# Following a nanobody through mutations against a bacterial kinase

The target, from a bacterial serine/threonine protein kinase: MKRIKEACICQTLHFMLKEDVGHDYAVRVVRDEIKKYKESLENSKTKYKILEETEQADGSVIIKIKKQYNTAPVGSYLD

The starting binder, a 124-residue nanobody: QVQLVESGGGLVQAGGSLRLSCAASRRTVSLSAMAWFRQAPGKEREFVAKINWIRGSITYGDSVKGRFTISRDNAEYLVYLQMDSLKPEDTAVYYCAAALSPSSDWSESYVDYWGQGTQVTVSS

Folding the sequences together gives this model.
């Protein structure tokens, strides 16, 4: 293990629409994918905080998130 | 941007009932949880009840278990708080809250959106 006192991972995730399907269906699929992503965060027991979730003009969604790096303490970095 | 609007507050006698409502405005995000908090004058804000939109689970604060019931409308982000067997100590401003993160350990730091609050007054 590296000598890491405190850390976090910052990610920007862009959930894109499925191609070649109806728009309303594609939007529902994006929302379902985000729900599954959030379930996986809960199941992993990794400490995290979603900073924003923004629907774009085309119906795709951008999530900005801070997460625990490995097992390293997060300190105040999720604040 | 999510805007939360509470309604249903008012004055009621001890032993009575009230039903609060909270509606999220038309929204561009996927809310993961909605909750009720309350704050009596001169006290810290207190957790009342939460509904997790991701898992469907419900949690109550100890002081309201068995008397309060949180529920939702399946078609929208609309949450109700049915308050039965009200006591003078339930007097407070009740706040609707919503979160992007579905944390199992609800704390105010995970609340992303707050409503303006609605006053509930229980007279003896």
């Amino acid at each position: 293990m590296k000598r890491i006192k405190e850390a976090c991972i910052c990610q920007t995730l862009h959930f894109m629409l499925k191609e070649d399907v109806g728009h309303d269906y594609a939007v529902r699929v994006v929302r379902d994918e985000i729900k599954k992503y959030k379930e996986s965060l809960e199941n992993s027991k990794t400490k995290y905080k979603i900073l924003e979730e923004t629907e774009q003009a085309d119906g795709s969604v951008i999530i900005k998130i801070k997460k625990q790096y490995n097992t390293a303490p997060v300190g105040s970095y999720l604040d | 941007q999510v805007q939360l609007v509470e309604s249903g507050g008012g004055l009621v006698q001890a032993g009575g009932s009230l039903r609060l409502s909270c509606a999220a405005s038309r929204r561009t995000v996927s809310l993961s949880a909605m909750a009720w908090f309350r704050q009596a004058p001169g006290k810290e804000r207190e957790f009342v009840a939460k509904i997790n939109w991701i898992r469907g689970s419900i949690t109550y604060g100890d002081s309201v278990k068995g008397r309060f019931t949180i529920s939702r409308d399946n078609a929208e982000y609309l949450v109700y708080l049915q308050m039965d067997s009200l006591k003078p100590e339930d007097t407070a401003v009740y706040y609707c809250a919503a979160a992007l993160s579905p944390s199992s350990d609800w704390s105010e730091s995970y609340v992303d959106y707050w409503g303006q609050g609605t006053q509930v007054t229980v007279s003896s």

The site comprised a helical face, running from target R31 to N43, and neighbouring strand residues from Y48 to E55. Numbering is sequential along each chain, with no antibody scheme applied. At the start, the binder's CDR1 lay against target K38, E53 and E55, CDR2 met the helix, and CDR3 reached both helix and strand. All structures and binding effects here were computed rather than measured, and may be mistaken.

## Design 1

S30V in CDR1 and S101T in CDR3 gave a predicted gain over the starting nanobody. Valine gave up serine's side-chain hydrogen bond to target E53, kept the backbone bonds to K38 and E53, and settled against R31, I34, K35 and K38. Isoleucine and the aliphatic stems of these basic residues offer a plausible nonpolar seat. Threonine preserved the bond to the target's I50 backbone and added contact with Y48 and K49. Either mutation could have helped, and both entered the running best.

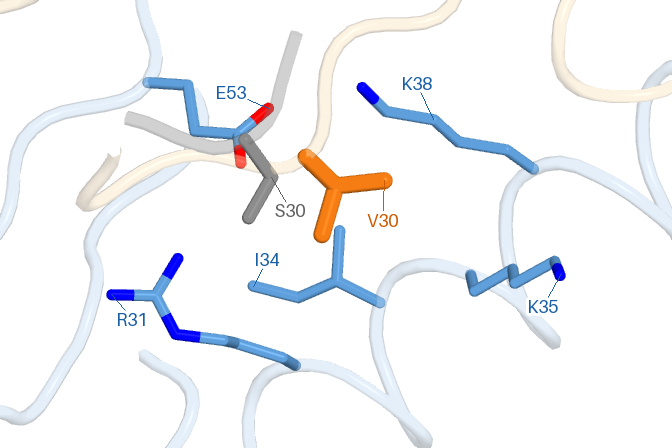
S30V beside target R31, I34, K35, K38 and E53, with the old side chain gray, the new one orange and target residues blue. Dashes in these pictures mark polar contacts in a single prediction; some don't hold up in repeat predictions, and the text doesn't count them.

## Design 2

L100D with T101F was predicted to weaken binding greatly. The complex could not be modelled with confidence, so the old contacts were the only guide. Binder L100 had rested against target I50, E52 and E53, where aspartate would remove nonpolar surface and bring like charges together. Phenylalanine may also have been too large for threonine's place.

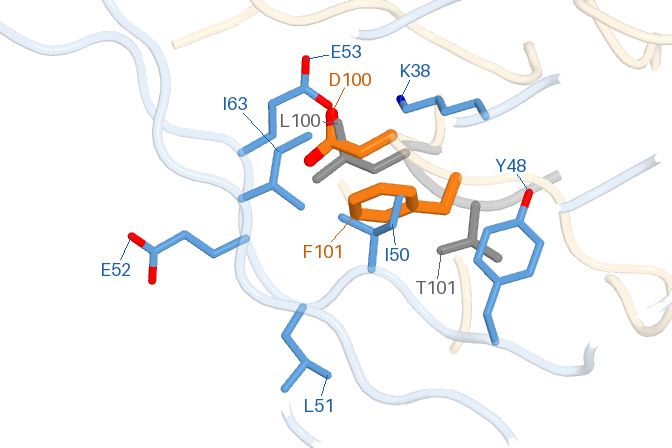
L100D and T101F laid onto the earlier pose, near target K38, Y48, I50, E52 and E53.

## Design 3

Carrying I54L in CDR2 and S103G in CDR3, this design was expected to be a stronger binder. Isoleucine had touched target K38, E39 and E42, whereas leucine touched only K38, and neither residue at binder position 103 made a lasting contact. The contacts did not explain the gain, though glycine may have eased the loop's conformation. Both mutations were carried forward.

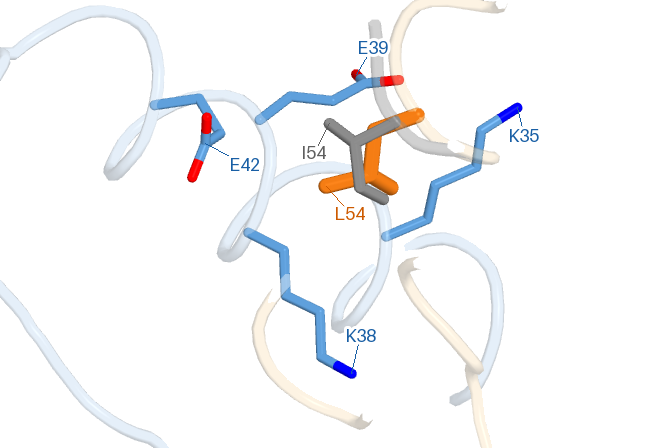
I54L with target K35, K38, E39 and E42.

## Design 4

V30L and T101S produced a large predicted loss. Leucine kept the backbone bonds and still met target I34 and K35, but lost valine's side-chain contact with R31 and K38. Serine retained threonine's partners, Y48, K49 and the I50 backbone. Such modest changes did not readily account for the size of the loss.

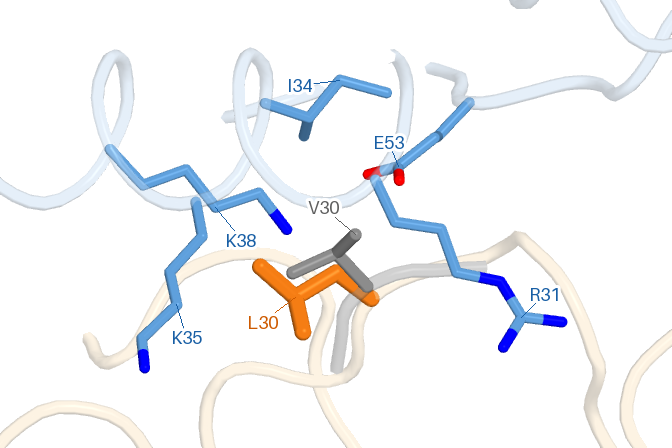
V30L with target R31, I34, K35, K38 and E53.

## Design 5

The pair T28K and R55M was predicted to weaken binding. In CDR1, lysine lay against target E55 as threonine had, without forming a salt bridge. In CDR2, arginine's hydrogen bond to target N43 disappeared, and methionine only grazed E42 and N43. Losing a charged donor at this polar end of the helix seemed the likelier cause.

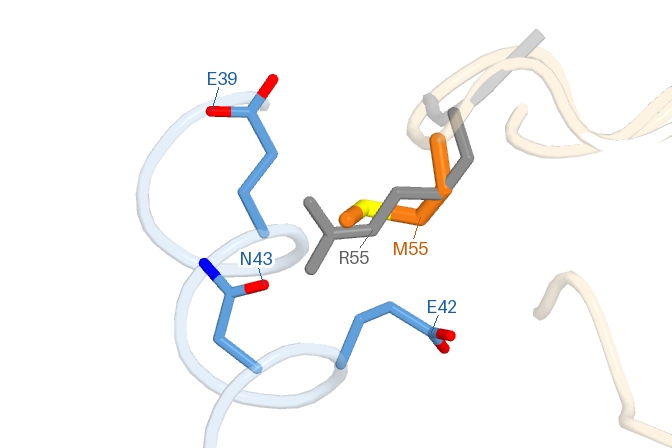
R55M with target E39, E42 and N43.

## Design 6

R27N in CDR1, with N52S and W53L in CDR2, brought a predicted gain. Binder position 27 kept its backbone hydrogen bond to target R31, while positions 52 and 53 had no persistent contact before or after. Further away, binder P102 gained contact with target K38 and L41 and a backbone bond to Y48. The benefit may have been indirect, through better seating of the loops, and no single mutation could be credited.

All three joined the running best. In that model, binder R55 also formed a salt bridge with target E42, and G103 made a backbone bond to the same glutamate.

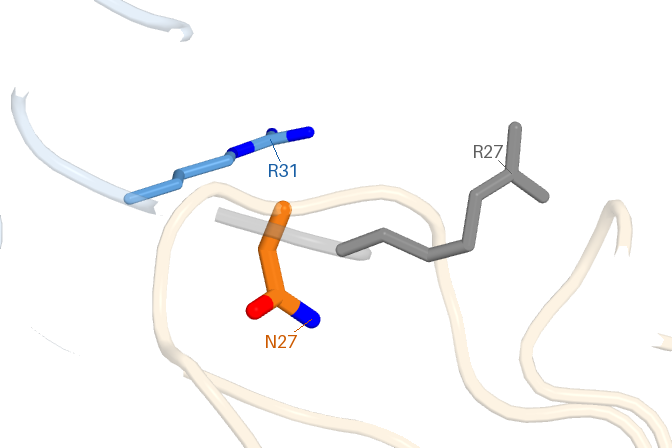
R27N beside target R31.

## Design 7

With V30D and R55Y, the nanobody was expected to be a much weaker binder. No reliable pose emerged. Aspartate would put a charge in valine's seat against target I34, close to acidic E53. Tyrosine could not reproduce arginine's salt bridge to E42, and might also lose its hydrogen bonds to N43 and the E39 backbone.

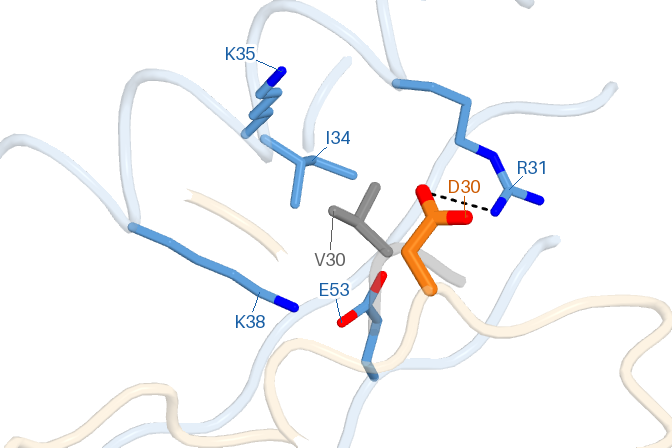
V30D with target R31, I34, K35, K38 and E53.

## Design 8

A large predicted loss followed L54I and L100N. Isoleucine shifted along the target helix, exchanging K35 for E42. Asparagine kept leucine's backbone bond to K38 and its contact with I50 and E53, but a polar amide is probably a poor partner for I50. Elsewhere, binder S52 and R55 gained contacts with target E42, while G103 lost its bond there and V30 lost side-chain contact with K38.

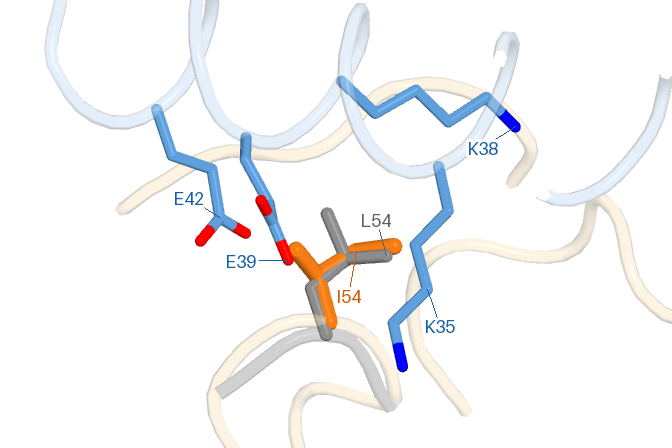
L54I with target K35, K38, E39 and E42.

## Design 9

V30Q, together with D112Y in CDR3, was predicted to weaken binding sharply. The model gave no trustworthy placement. Glutamine is longer and more polar than the valine that had fitted against target I34. Binder D112 had only brushed target I50, so tyrosine's effect there was hard to judge.

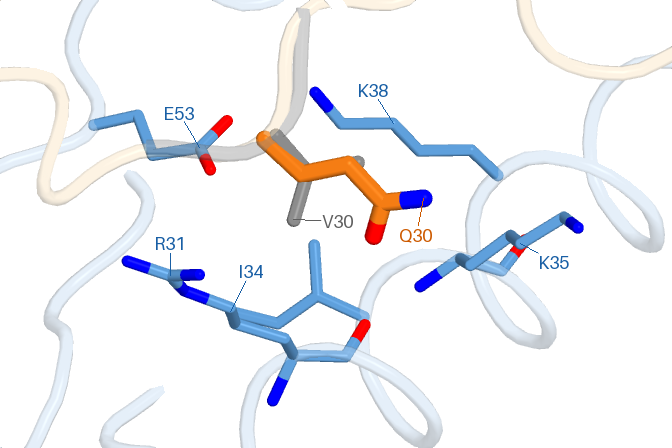
V30Q laid onto the earlier pose, with target R31, I34, K35, K38 and E53.

## Design 10

Combining L100N and P102L in CDR3 led to a large predicted loss. Asparagine still touched target I50 but lost E53 and the backbone bond to K38. Proline had nestled among target K38, L41, E42 and Y48, whereas leucine kept only E42 and the backbone bond to Y48. Binder G103 also let go of E42. Proline's compact ring may both fill this spot and hold the loop in shape.

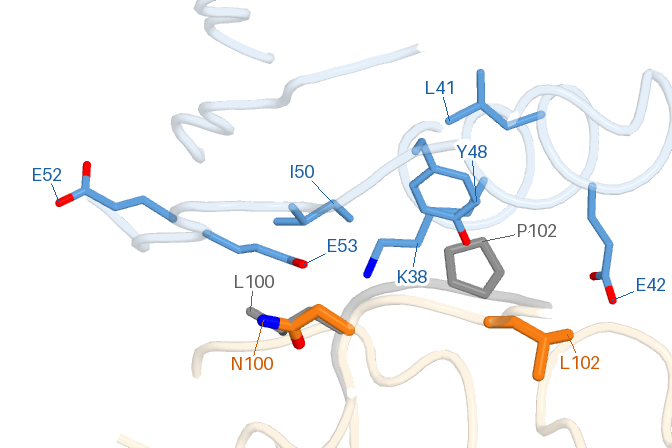
P102L and L100N with target K38, L41, E42, Y48, I50, E52 and E53.

## Design 11

V30L with L54I left predicted binding about the same, and the running best stayed in place. Leucine again lost side-chain contact with target R31 and K38, and isoleucine lost K35. In possible compensation, binder T28 gained a backbone bond to R31 and R55 leaned against E42. Both mutations thus looked tolerable, which cast suspicion on T101S in design 4 and L100N in design 8, although the backgrounds and pairings differed.

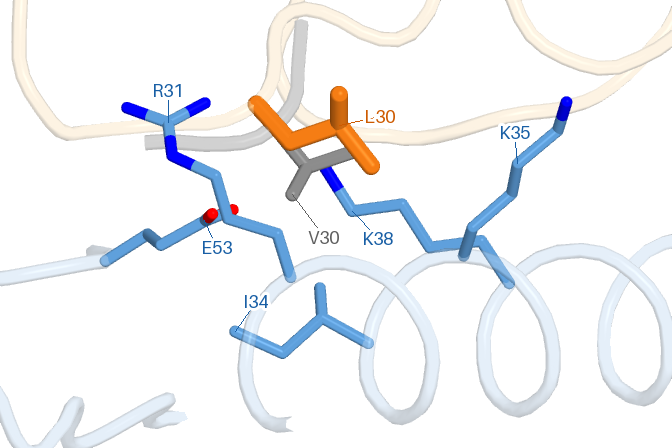
V30L beside target R31, I34, K35, K38 and E53.

## Design 12

The design bearing N27D and T101N was expected to be a far weaker binder. Aspartate kept the backbone bond to target R31 but placed a negative charge near E55. Asparagine kept the bond to the I50 backbone, yet traded contact with Y48 for I50. Binder P102 also slipped away from target K38 and L41, and L54 from E39. Charge repulsion and a displaced CDR3 were both plausible causes.

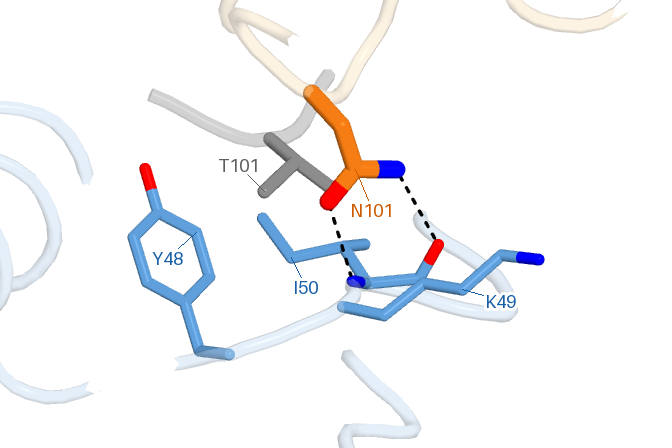
T101N with target Y48, K49 and I50.

## Design 13

Restoring the original serines through V30S and G103S was a predicted loss. Serine at position 30 held the backbone bonds to target K38 and E53 but gave up valine's fit against the helix. At 103, the backbone bond to E42 faded to a glancing contact, and binder P102 lost target L41. This supported keeping valine and glycine, without separating their contributions.

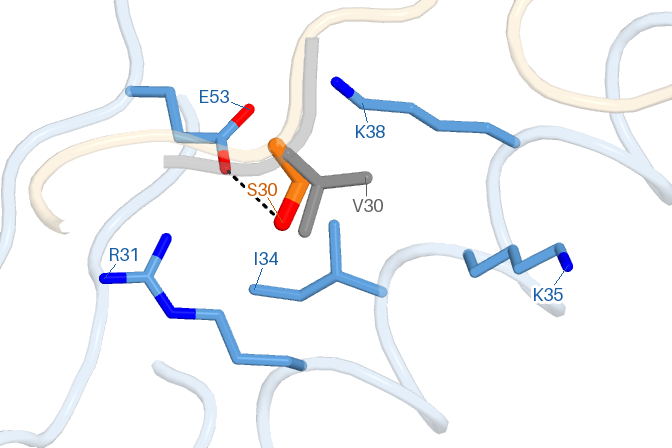
V30S with target R31, I34, K35, K38 and E53.

## Design 14

N27T and L54F, plus S109Y in CDR3, were predicted to weaken binding. Threonine lost the backbone bond to target R31, while phenylalanine kept leucine's partners, K35, K38 and E39. Where serine had skimmed target K49, tyrosine lay against it and hydrogen-bonded to the backbone of L78, in a target loop. These additions apparently did not offset the losses, which included binder P102's contact with L41 and G103's bond to E42.

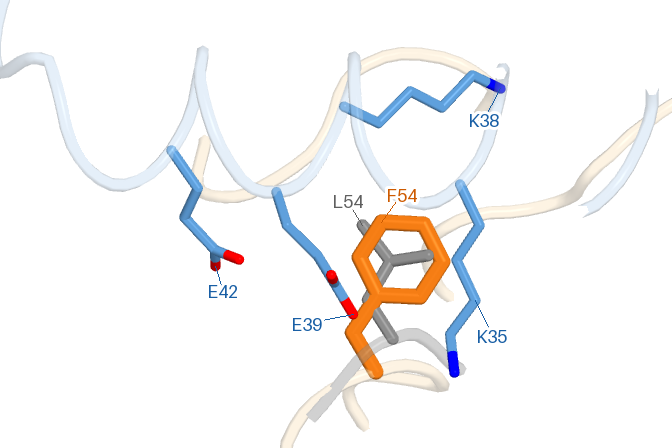
L54F with target K35, K38, E39 and E42.

## Design 15

For G103K and D112F, the predicted loss was large. The binder could not be placed with any certainty. Lysine might seem a natural partner for target E42, but glycine had bonded to it through the backbone, and a side chain may disturb that geometry. Phenylalanine at 112, on the fringe near target I50, could also have contributed.

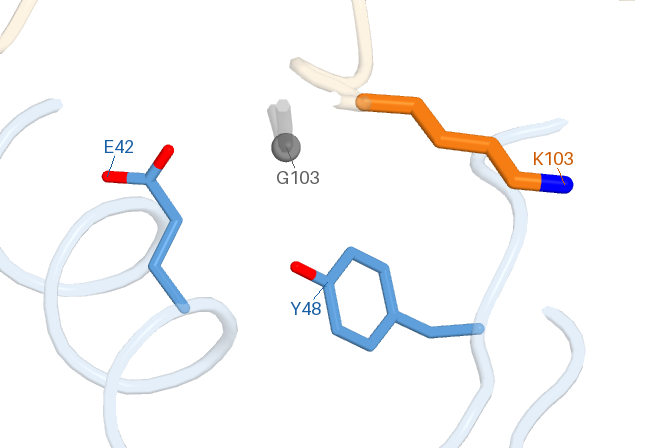
G103K laid onto the earlier pose, near target E42 and Y48.

## Design 16

N27R, L100N and P102L were together predicted to weaken binding substantially. Arginine preserved the backbone bond to target R31. Asparagine kept I50 and the bond to K38 but lost E53, and leucine again lacked proline's side-chain contacts with K38, L41 and Y48. Binder T28 lost contact with E55, and G103 its bond to E42, though S52 and R55 gained contacts with that glutamate. The resemblance to design 10 pointed to the shared CDR3 mutations.

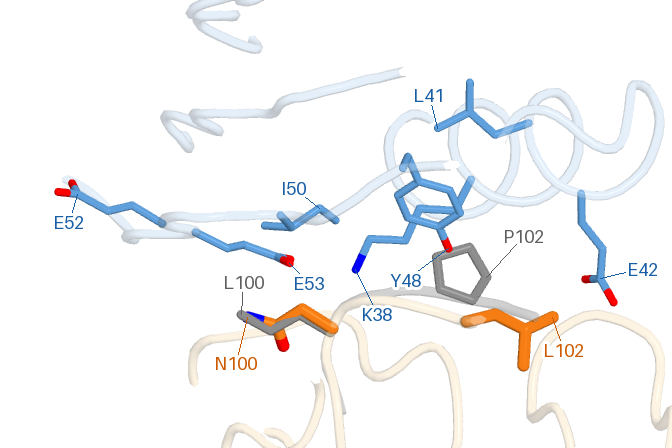
P102L and L100N among target K38, L41, E42, Y48, I50, E52 and E53.

## Design 17

L54I and P102H made for what was expected to be a weaker binder. Isoleucine touched target E39 and E42 in place of leucine's K35, K38 and E39. Histidine, like leucine at 102, retained only E42 and the backbone bond to Y48, and binder G103 again lost its bond. Since L54I had been tolerated in design 11, removing proline was the more likely cause.

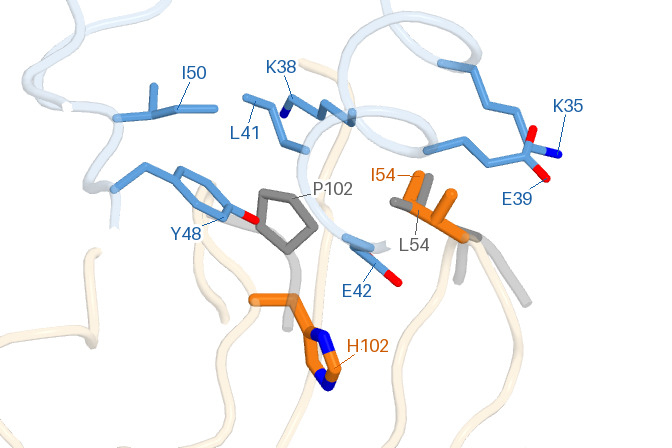
P102H and L54I with target K35, K38, E39, L41, E42, Y48 and I50.

## Design 18

T28D, V30D and G103V resulted in a large predicted loss. No dependable arrangement of the complex was found. Binder T28 had hydrogen-bonded to target E55, which aspartate would tend to repel. The other aspartate would again charge the nonpolar seat by I34, and branched valine could strain the backbone where glycine had bonded to E42. Any of these might have sufficed.

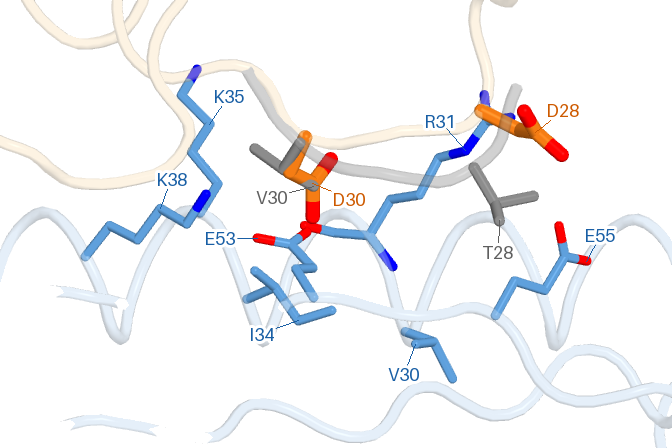
V30D and T28D laid onto the earlier pose, near target R31, I34, K35, K38, E53 and E55.

## The best design and what the target favors

Design 6 was the best overall, carrying R27N, S30V, N52S, W53L, I54L, S101T and S103G. It was expected to be a much stronger binder than the starting nanobody, although its modelled interface was only moderately confident.

Its sequence: QVQLVESGGGLVQAGGSLRLSCAASRNTVVLSAMAWFRQAPGKEREFVAKISLLRGSITYGDSVKGRFTISRDNAEYLVYLQMDSLKPEDTAVYYCAAALTPGSDWSESYVDYWGQGTQVTVSS

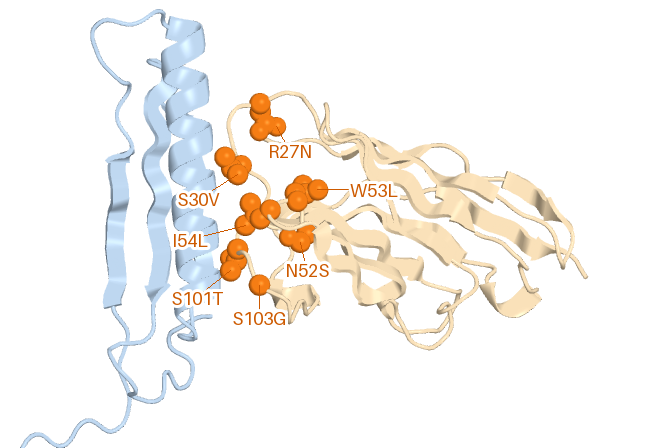
The final complex, with the target pale blue, the binder pale orange and side chains that differ from the start as orange spheres.

The predictions favored compact, largely nonpolar side chains and backbone hydrogen bonds on this highly charged surface. Because mutations came in groups, each preference is an inference. In CDR1, position 30 suited valine against target I34 and the stems of R31, K35 and K38, with leucine tolerated in one pairing. Binder N27 and T28 supplied uncharged links to target R31 and E55. In CDR2, position 54 accepted leucine or isoleucine along the helix, while R55 offered a positive charge and hydrogen-bond donors to target E42 and N43.

CDR3 appeared to want its central run intact: leucine at 100 against target I50, threonine at 101 along Y48 to I50, proline at 102 between the helix and Y48, and glycine at 103 bonding to E42. The predictions argued against polar residues at binder positions 30 and 100, acidic residues near target E52, E53 and E55, and replacements for binder R55, T101, P102 or G103.